Designing an antibody against SpoVG

The target is the putative septation protein SpoVG from Mycoplasmatota: MQVTDVKIRKISGESRLRGVASITFDNSFVLNDIRVIEGARGIFIAMPSRKTTKGTFRDIAHPVNTETRQIIEECIKVKYQDLLDNPVEEEHEK

The starting antibody Fv, numbered sequentially along each chain: VH: QVQLVQSGGGVVQPRRSLRLSCAASGFTFSSSAMHWVRQAPGKGLEWVAVIYSSGSLKYYADSVKGRFTVSRDNSKNTLYLQMNSLRAEDTSVYYCARQRKRSRSSGFLSWSFDTWGQGTLVTVSS VL: QPVLTQPPSASGSPGQRVTISCSGSSSNIGFAPVNWYQQLPGTAPKLLIYSNDKRPSGVPDRFSGSKSGTSASLAISGLQSEDEAVYYCAAFDLRNTPSLVFGGGTKLTVL

Modelled complex:
């Protein structure tokens, strides 16, 4: 299972939510509503979830092994950081 | 003029340390991701490390993890590579490179390097 | 060993067209844009092609790139003596942590 696209919409405001990501696997499956959240220990990536009848949250989708979780999270962190580094560049492409 | 000027190379014995510097000018260094790429004599290019603008997000090639540390001082517009526990296979010309910027919310991850330093030779020999 | 595979050499006569292949996998070229670098003897690499087929300012339009599946190609038309260099393909790789992988390089000789 390979990541074949990453999209992020940045969110500005007072909440801890910094962005909403979608990730495409094998050009075949997209997972939407992955959240980029500023937590106490820095940025973390939260899987899409729904509120249960008990008032807790459960993931709609999640990686089932550490390797896949790391790939998803690191891809989104890199993309997010790339977006933060723009558009302050003053130089044009040569 | 966009420019990367490197220093800090030399000849060093195995298991010793060396720090490379890369001084930037002509662009906003503090908002640019920066990379190190090396080339062993007569060989091809090997990516070594990246550091993002804040200095907190970093990645390394497996061949250097735990031995090399990339860092930056945004107030001095300078990129560094601290190389510890050097081995003969670390002998290379080391290049610093600037990641090309692109302002898009969608699209793909790409590390392309639009500006390169002149290269610094590091020779590790006993 | 380089993760991306390129032929070690290529050659052509002035005015001819040469292509240089780059073969990767689904963890790199299969999803990430391909970049090409030109390295003239004794100099640092120079970005030649980015985003599969885009040329930076100052790169002549006789250089072109393409990508299909897990493979990429650099084409040089109207070959000139100053094109004699080593050409590297590169792509972002996601097998584990983010990294960049290069091809082994192709030494182009202009006959």
């Amino acid at each position: 299972m390979q990541v074949t696209d990453v999209k992020i919409r940045k969110i500005s405001g007072e909440s801890r939510l910094r962005g909403v990501a979608s990730i495409t696997f094998d050009n075949s499956f997209v997972l939407n509503d992955i959240r980029v959240i500023e937590g106490a220990r820095g940025i973390f990536i939260a899987m899409p979830s729904r509120k249960t009848t008990k008032g807790t949250f459960r993931d709609i989708a999640h990686p089932v092994n550490t390797e896949t979780r790391q790939i998803i999270e690191e891809c989104i962190k890199v993309k997010y950081q790339d977006l933060l580094d723009n558009p302050v560049e003053e130089e044009h492409e040569k | 003029q966009v420019q990367l000027v490197q220093s800090g190379g030399g000849v060093v014995q195995p298991r010793r340390s060396l720090r490379l510097s890369c001084a930037a000018s002509g662009f906003t260094f503090s908002s640019s991701a920066m990379h190190w790429v090396r080339q062993a004599p007569g060989k091809g290019l090997e990516w070594v490390a990246v550091i993002y603008s804040s200095g907190s997000l970093k990645y390394y090639a497996d061949s250097v993890k735990g031995r090399f540390t990339v860092s930056r001082d945004n107030s001095k517009n300078t990129l560094y590579l601290q190389m510890n526990s050097l081995r003969a296979e670390d002998t290379s010309v080391y290049y610093c490179a600037r990641q090309r910027k692109r302002s898009r919310s969608s699209g793909f991850l790409s590390w392309s390097f639009d500006t390169w330093g002149q290269g610094t030779l590091v020779t590790v020999s006993s | 060993q380089p993760v991306l595979t390129q032929p070690p050499s290529a050659s052509g006569s002035p005015g001819q067209r040469v292509t240089i292949s780059c073969s990767g996998s689904s963890s790199n070229i299969g999803f990430a844009p391909v970049n090409w670098y030109q390295q003239l003897p004794g100099t640092a690499p120079k970005l030649l092609i980015y985003s599969n087929d885009k040329r930076p300012s100052g790169v002549p339009d006789r250089f072109s790139g393409s990508k299909s599946g897990t493979s990429a190609s650099l084409a040089i038309s109207g070959l000139q003596s100053e094109d004699e260099a080593v050409y590297y393909c590169a792509a972002f790789d996601l097998r584990n942590t983010p990294s960049l992988v290069f091809g082994g390089g192709t030494k182009l000789t202009v006959l």

All structures and binding changes described here are computational predictions, not experimental observations.

Variant 1. What does heavy Y52H + R98G + S103E do to the starting design, our first template? Prediction: binding diminishes. In CDR-H2, heavy Tyr52 rests against target Gln81 and Asp82, which a smaller histidine may cover less well. The CDR-H3 substitutions replace residues with little or no target contact. The variant cannot be placed reliably, so the cause stays open.

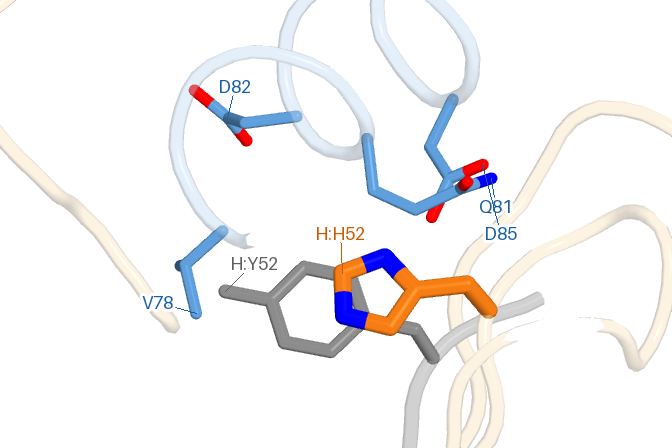
Heavy Y52H near target Gln81 and Asp82, with the old side chain gray, the new one orange and target residues blue. Here and below, any dashes link polar atoms that lie close in one sampled model; some don't hold up in repeat predictions, and the text doesn't count them.

Variant 2. How does heavy L57W + light S27N fare? Prediction: the calculation disfavors it. Heavy Leu57 lies against Val78 and Gln81 of the target helix, while light Ser27 only grazes target Gln2. Tryptophan may be too bulky here, though the new pose is uncertain.

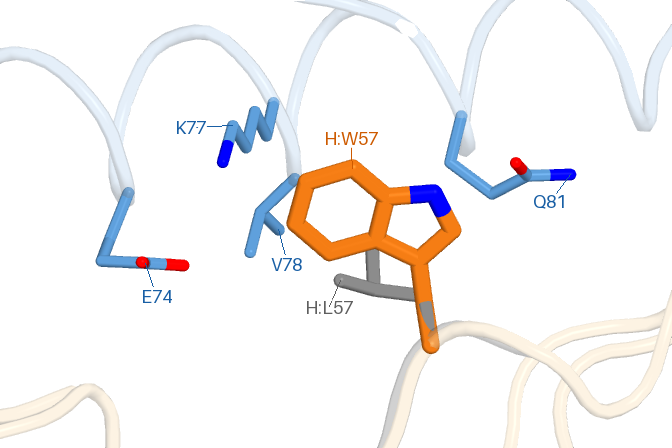
Heavy L57W overlaid on the template's pose, near target Val78 and Gln81.

Variant 3. What about heavy S103I + F108Q, both in CDR-H3? Prediction: affinity decreases. Heavy Phe108 lies on the target strand at Thr4 and Asp5, and heavy Ser103 brushes target Asn86 and Pro87. Without a dependable pose, neither substitution can be blamed.

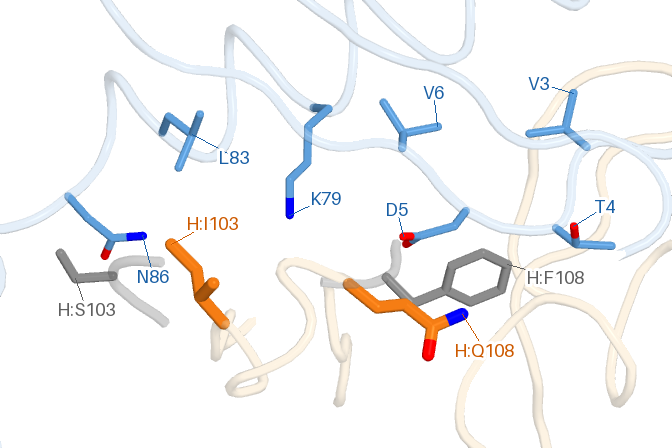
Heavy S103I + F108Q overlaid on the template's pose, near target Thr4, Asp5 and Asn86.

Variant 4. What happens with heavy L109F in CDR-H3? Prediction: a gain, making this the template. Phenylalanine keeps leucine's contacts with target Cys75, Val78 and Lys79 and also reaches Val6, probably filling the greasy space between helix and strand more fully. The pose shifts: heavy Leu57 meets target Lys77, while heavy Gly107 loses its backbone hydrogen bond to target Lys79.

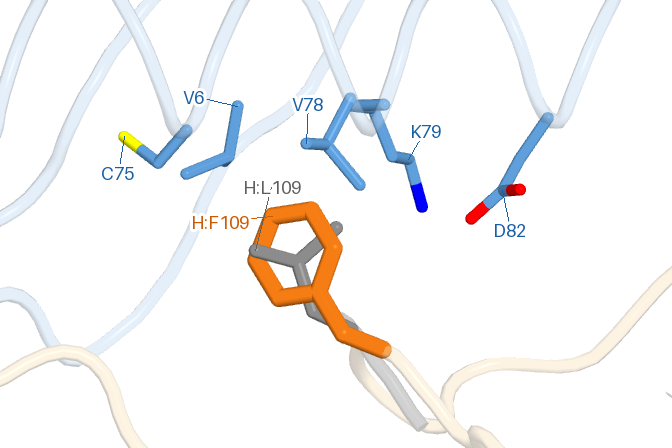
Heavy L109F among target Val6, Cys75, Val78 and Lys79.

Variant 5. How does heavy S31K + S53P + light S26T compare? Prediction: a large loss. Heavy Ser53 hydrogen-bonds to target Gln81 and Asp85, a role proline cannot fill without a hydroxyl or backbone NH. However, heavy Ser31 near target Asp85 and light Ser26 against target Gln2 also change, and no clear pose separates their effects.

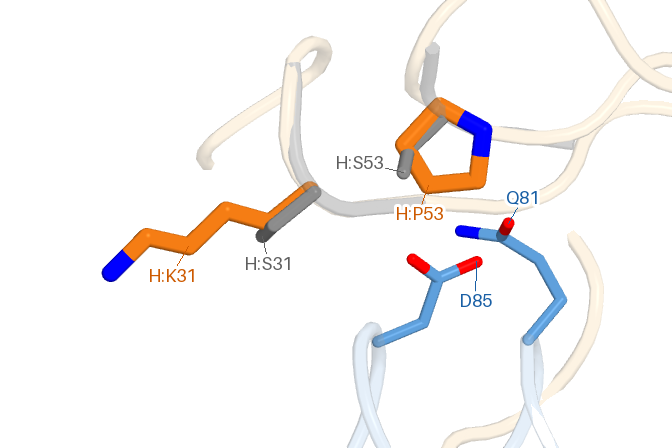
Heavy S53P + S31K overlaid on the template's pose, near target Gln81 and Asp85.

Variant 6. What follows from heavy Y59F + light S27E? Prediction: binding diminishes sharply. Heavy Tyr59 covers target Glu74 and Val78 and hydrogen-bonds to Glu74. Removing its hydroxyl could explain the loss, but the pose is unresolved and the new charge at light position 27 may contribute.

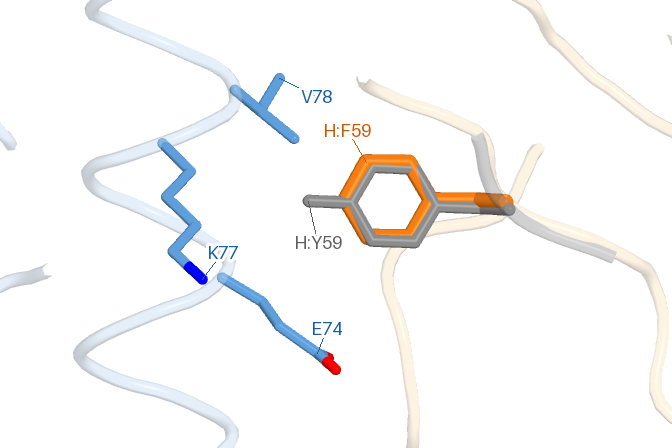
Heavy Y59F near target Glu74, Lys77 and Val78.

Variant 7. What does heavy Q99N + R102W do in CDR-H3? Prediction: it is disfavored. Heavy Gln99 hydrogen-bonds to target Asp82, which the shorter asparagine may not reach. Heavy Arg102 bonds to target Asn86 through its backbone and sits near the like-charged target Lys79. Any relief from removing that charge is apparently outweighed, and the binder's position becomes uncertain.

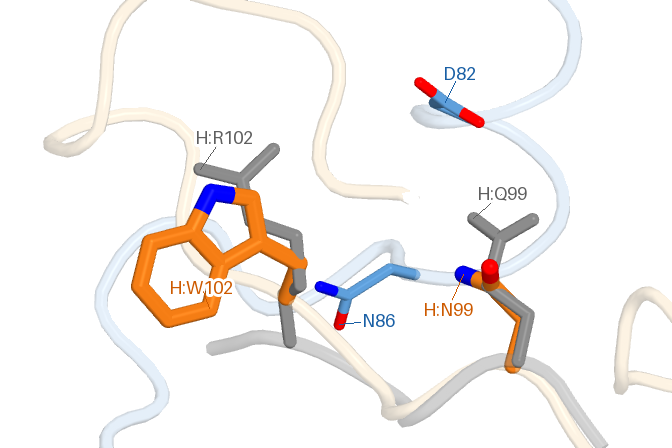
Heavy R102W + Q99N near target Asp82 and Asn86.

Variant 8. And heavy S103V + F108Q? Prediction: a large gain, and both substitutions enter the template. Heavy Val103 just reaches target Glu91, and heavy Gln108 gives up phenylalanine's now faint contact with the target strand. Heavy Lys101 settles against target Asn86, and heavy Trp111 against target Val78. These modest changes hardly explain the gain. Variant 3 differs at both heavy 103 and 109, so either could account for the reversal.

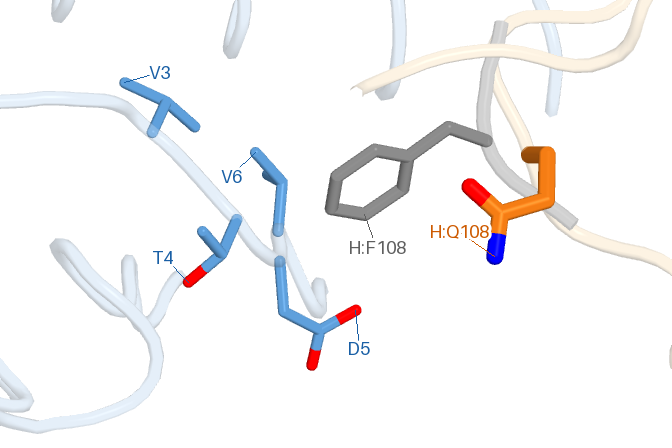
Heavy F108Q beside target Val3, Thr4, Asp5 and Val6.

Variant 9. Where does heavy Y52R + R100H + F109V lead? Prediction: affinity decreases steeply. Heavy Tyr52, now hydrogen-bonded to target Asp82, and heavy Phe109 both lose their rings, while heavy Arg100 only skims target Asn86. Valine probably underfills the space beside target Val6, although no trustworthy pose confirms this.

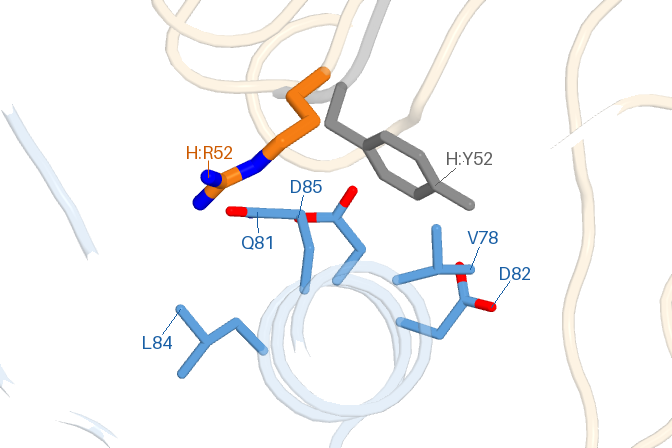
Heavy Y52R overlaid on the template's pose, near target Gln81, Asp82 and Asp85.

Variant 10. What results from heavy R102G + light F92Y? Prediction: the calculation strongly disfavors it. Heavy Gly102 keeps the backbone bond to target Asn86, and light Tyr92 in CDR-L3 only brushes target Cys75 and Val78. Nearby, light Leu94 trades target Ile71 and Cys75 for Val3, and heavy Ser53 loses its bond to target Gln81. The added hydroxyl may disturb the hydrophobic packing.

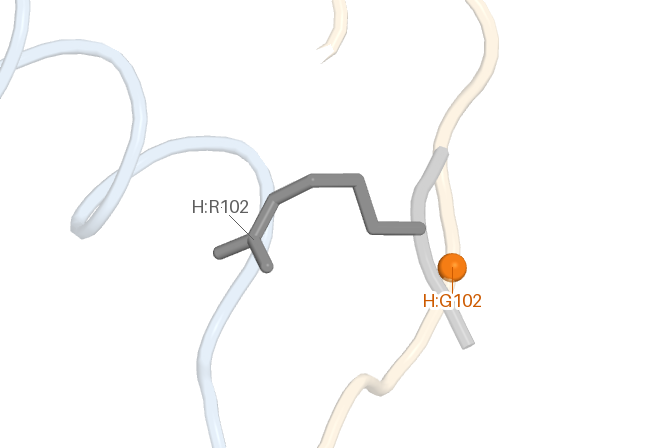
Heavy R102G with the template overlaid on the new pose and no target residue close enough to draw.

Variant 11. What does heavy F109Y do alone? Prediction: a large loss. In a shifted pose, the ring leaves target Val6, Cys75 and Lys79 for Lys77, keeping Val78, and the residue hydrogen-bonds to target Glu74 and Gln81. Heavy Tyr52 loses its hold on target Asp82. With this version of the loop, the hydroxyl seems hard to accommodate where phenylalanine sits.

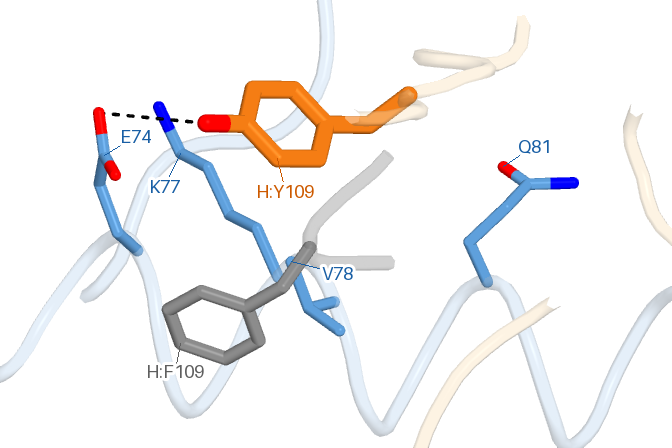
Heavy F109Y near target Glu74, Lys77, Val78 and Gln81, with the template overlaid on the new pose.

Variant 12. How about heavy R104L + light S57T? Prediction: binding diminishes greatly. Heavy Arg104 lightly touches target Val88 and Glu89, and light Ser57 has no lasting contact. Lost attraction to the target's acidic tail is plausible, but these sparse contacts and an undetermined pose explain little.

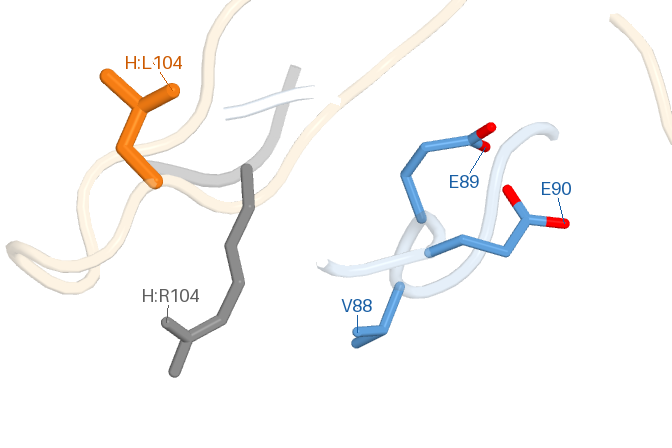
Heavy R104L near target Val88, Glu89 and Glu90.

Variant 13. What happens when heavy F109Y + light F92Y are combined? Prediction: affinity falls far below the template's. Both add hydroxyls to rings near target Val78, and no convincing pose emerges. The result resembles that of heavy F109Y alone.

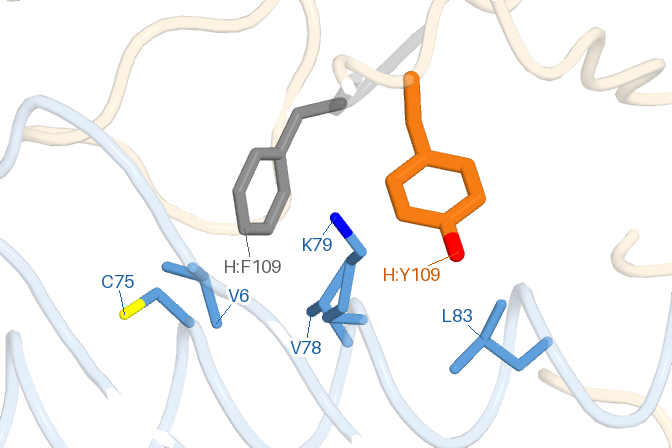
Heavy F109Y overlaid on the template's pose, among target Val6, Cys75, Val78 and Lys79.

Variant 14. What does light F31I do in CDR-L1? Prediction: it is strongly disfavored. Phenylalanine covers target Val3 and Thr4, whereas isoleucine keeps only Thr4. The pose moves, and heavy Tyr52, Ser53 and Tyr59 lose hydrogen bonds to the target helix. The broad ring probably helps position the whole antibody.

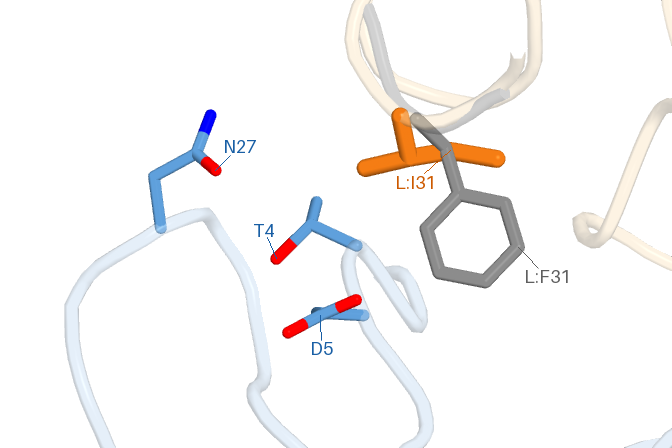
Light F31I near target Thr4 and Asp5, with the template overlaid on the new pose.

Variant 15. What about heavy R102G by itself? Prediction: a loss. The backbone bond to target Asn86 disappears, heavy Val103 moves onto target Asp82 and Leu83, and heavy Ser53 lets go of target Gln81 while gaining a backbone bond to Asp85. Glycine may loosen this loop. The drop is milder than in variant 10, suggesting that light F92Y adds a cost there.

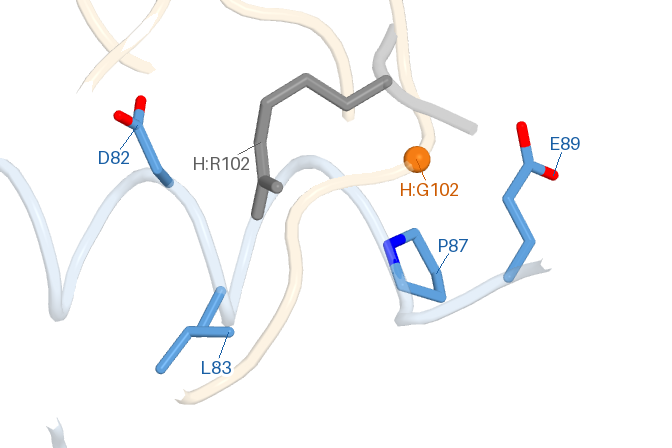
Heavy R102G near target Asp82, Leu83, Pro87 and Glu89.

Variant 16. How does heavy R102G + G107I + F109Y fare? Prediction: affinity increases, and all three enter the template. Heavy Ile107 rests on target Asp82 and Asn86, where glycine only grazed Lys79. Heavy Tyr109 retains phenylalanine's packing and hydrogen-bonds to the backbone of target Cys75. Heavy Gly102 keeps the bond to target Asn86, while heavy Val103 and Arg104 engage the target's tail. Isoleucine may brace the loop so that two individually disfavored substitutions fit, but it is never tested alone.

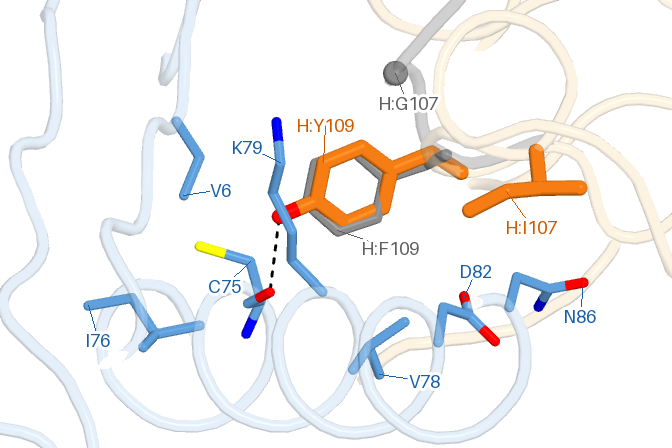
Heavy F109Y + G107I near target Val6, Cys75, Asp82 and Asn86.

Variant 17. What does light T97R do in CDR-L3? Prediction: affinity is essentially unchanged, and the template stays. Threonine only skims target Gln70, and arginine finds no stable partner, so this position appears peripheral.

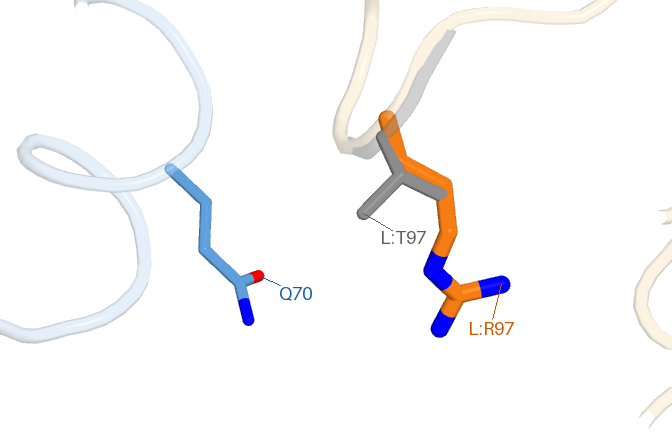
Light T97R near target Gln70.

The best design is variant 16, a large predicted gain over the start, carrying heavy R102G + S103V + G107I + F108Q + L109Y: VH: QVQLVQSGGGVVQPRRSLRLSCAASGFTFSSSAMHWVRQAPGKGLEWVAVIYSSGSLKYYADSVKGRFTVSRDNSKNTLYLQMNSLRAEDTSVYYCARQRKGVRSSIQYSWSFDTWGQGTLVTVSS VL: QPVLTQPPSASGSPGQRVTISCSGSSSNIGFAPVNWYQQLPGTAPKLLIYSNDKRPSGVPDRFSGSKSGTSASLAISGLQSEDEAVYYCAAFDLRNTPSLVFGGGTKLTVL

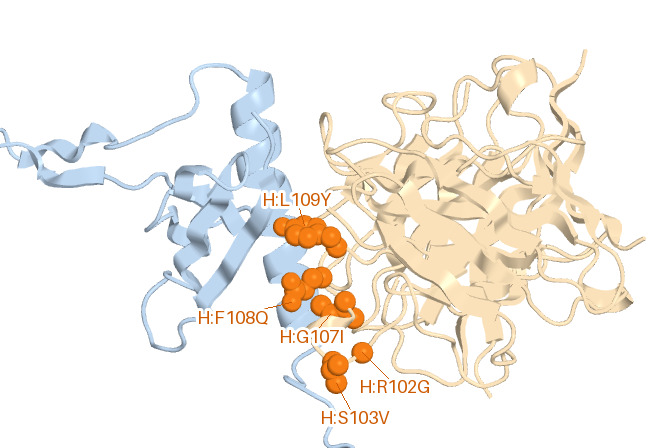
The final complex, with the target pale blue, the binder pale orange and side chains that differ from the start as orange spheres.

What does SpoVG want from a binder? The predictions favor an aromatic ring at heavy 109 against target Val6, Cys75, Val78 and Lys79, flanked by hydrophobic heavy Trp111 and light Leu94. They also favor keeping light Phe31 on target Val3 and Thr4.

Along the target helix, the favored designs keep hydrogen-bond donors: heavy Tyr59 for Glu74, heavy Tyr52 and Gln99 for Asp82, and heavy Ser53 for Gln81 and Asp85. In the final model, heavy Gln108 also bonds to target Lys79. Toward the target's tail, heavy Val103 and Ile107 supply branched packing surfaces, and heavy Arg104 forms a salt bridge with target Glu89. Most of these roles are inferred from contacts and combined substitutions.

The calculation disfavors trading the light Phe31 ring for isoleucine, as well as the tested combinations that remove those donors or the charge at heavy 104. Heavy Tyr109 and Gly102 are best not introduced singly, since they are favored only together and with heavy Ile107.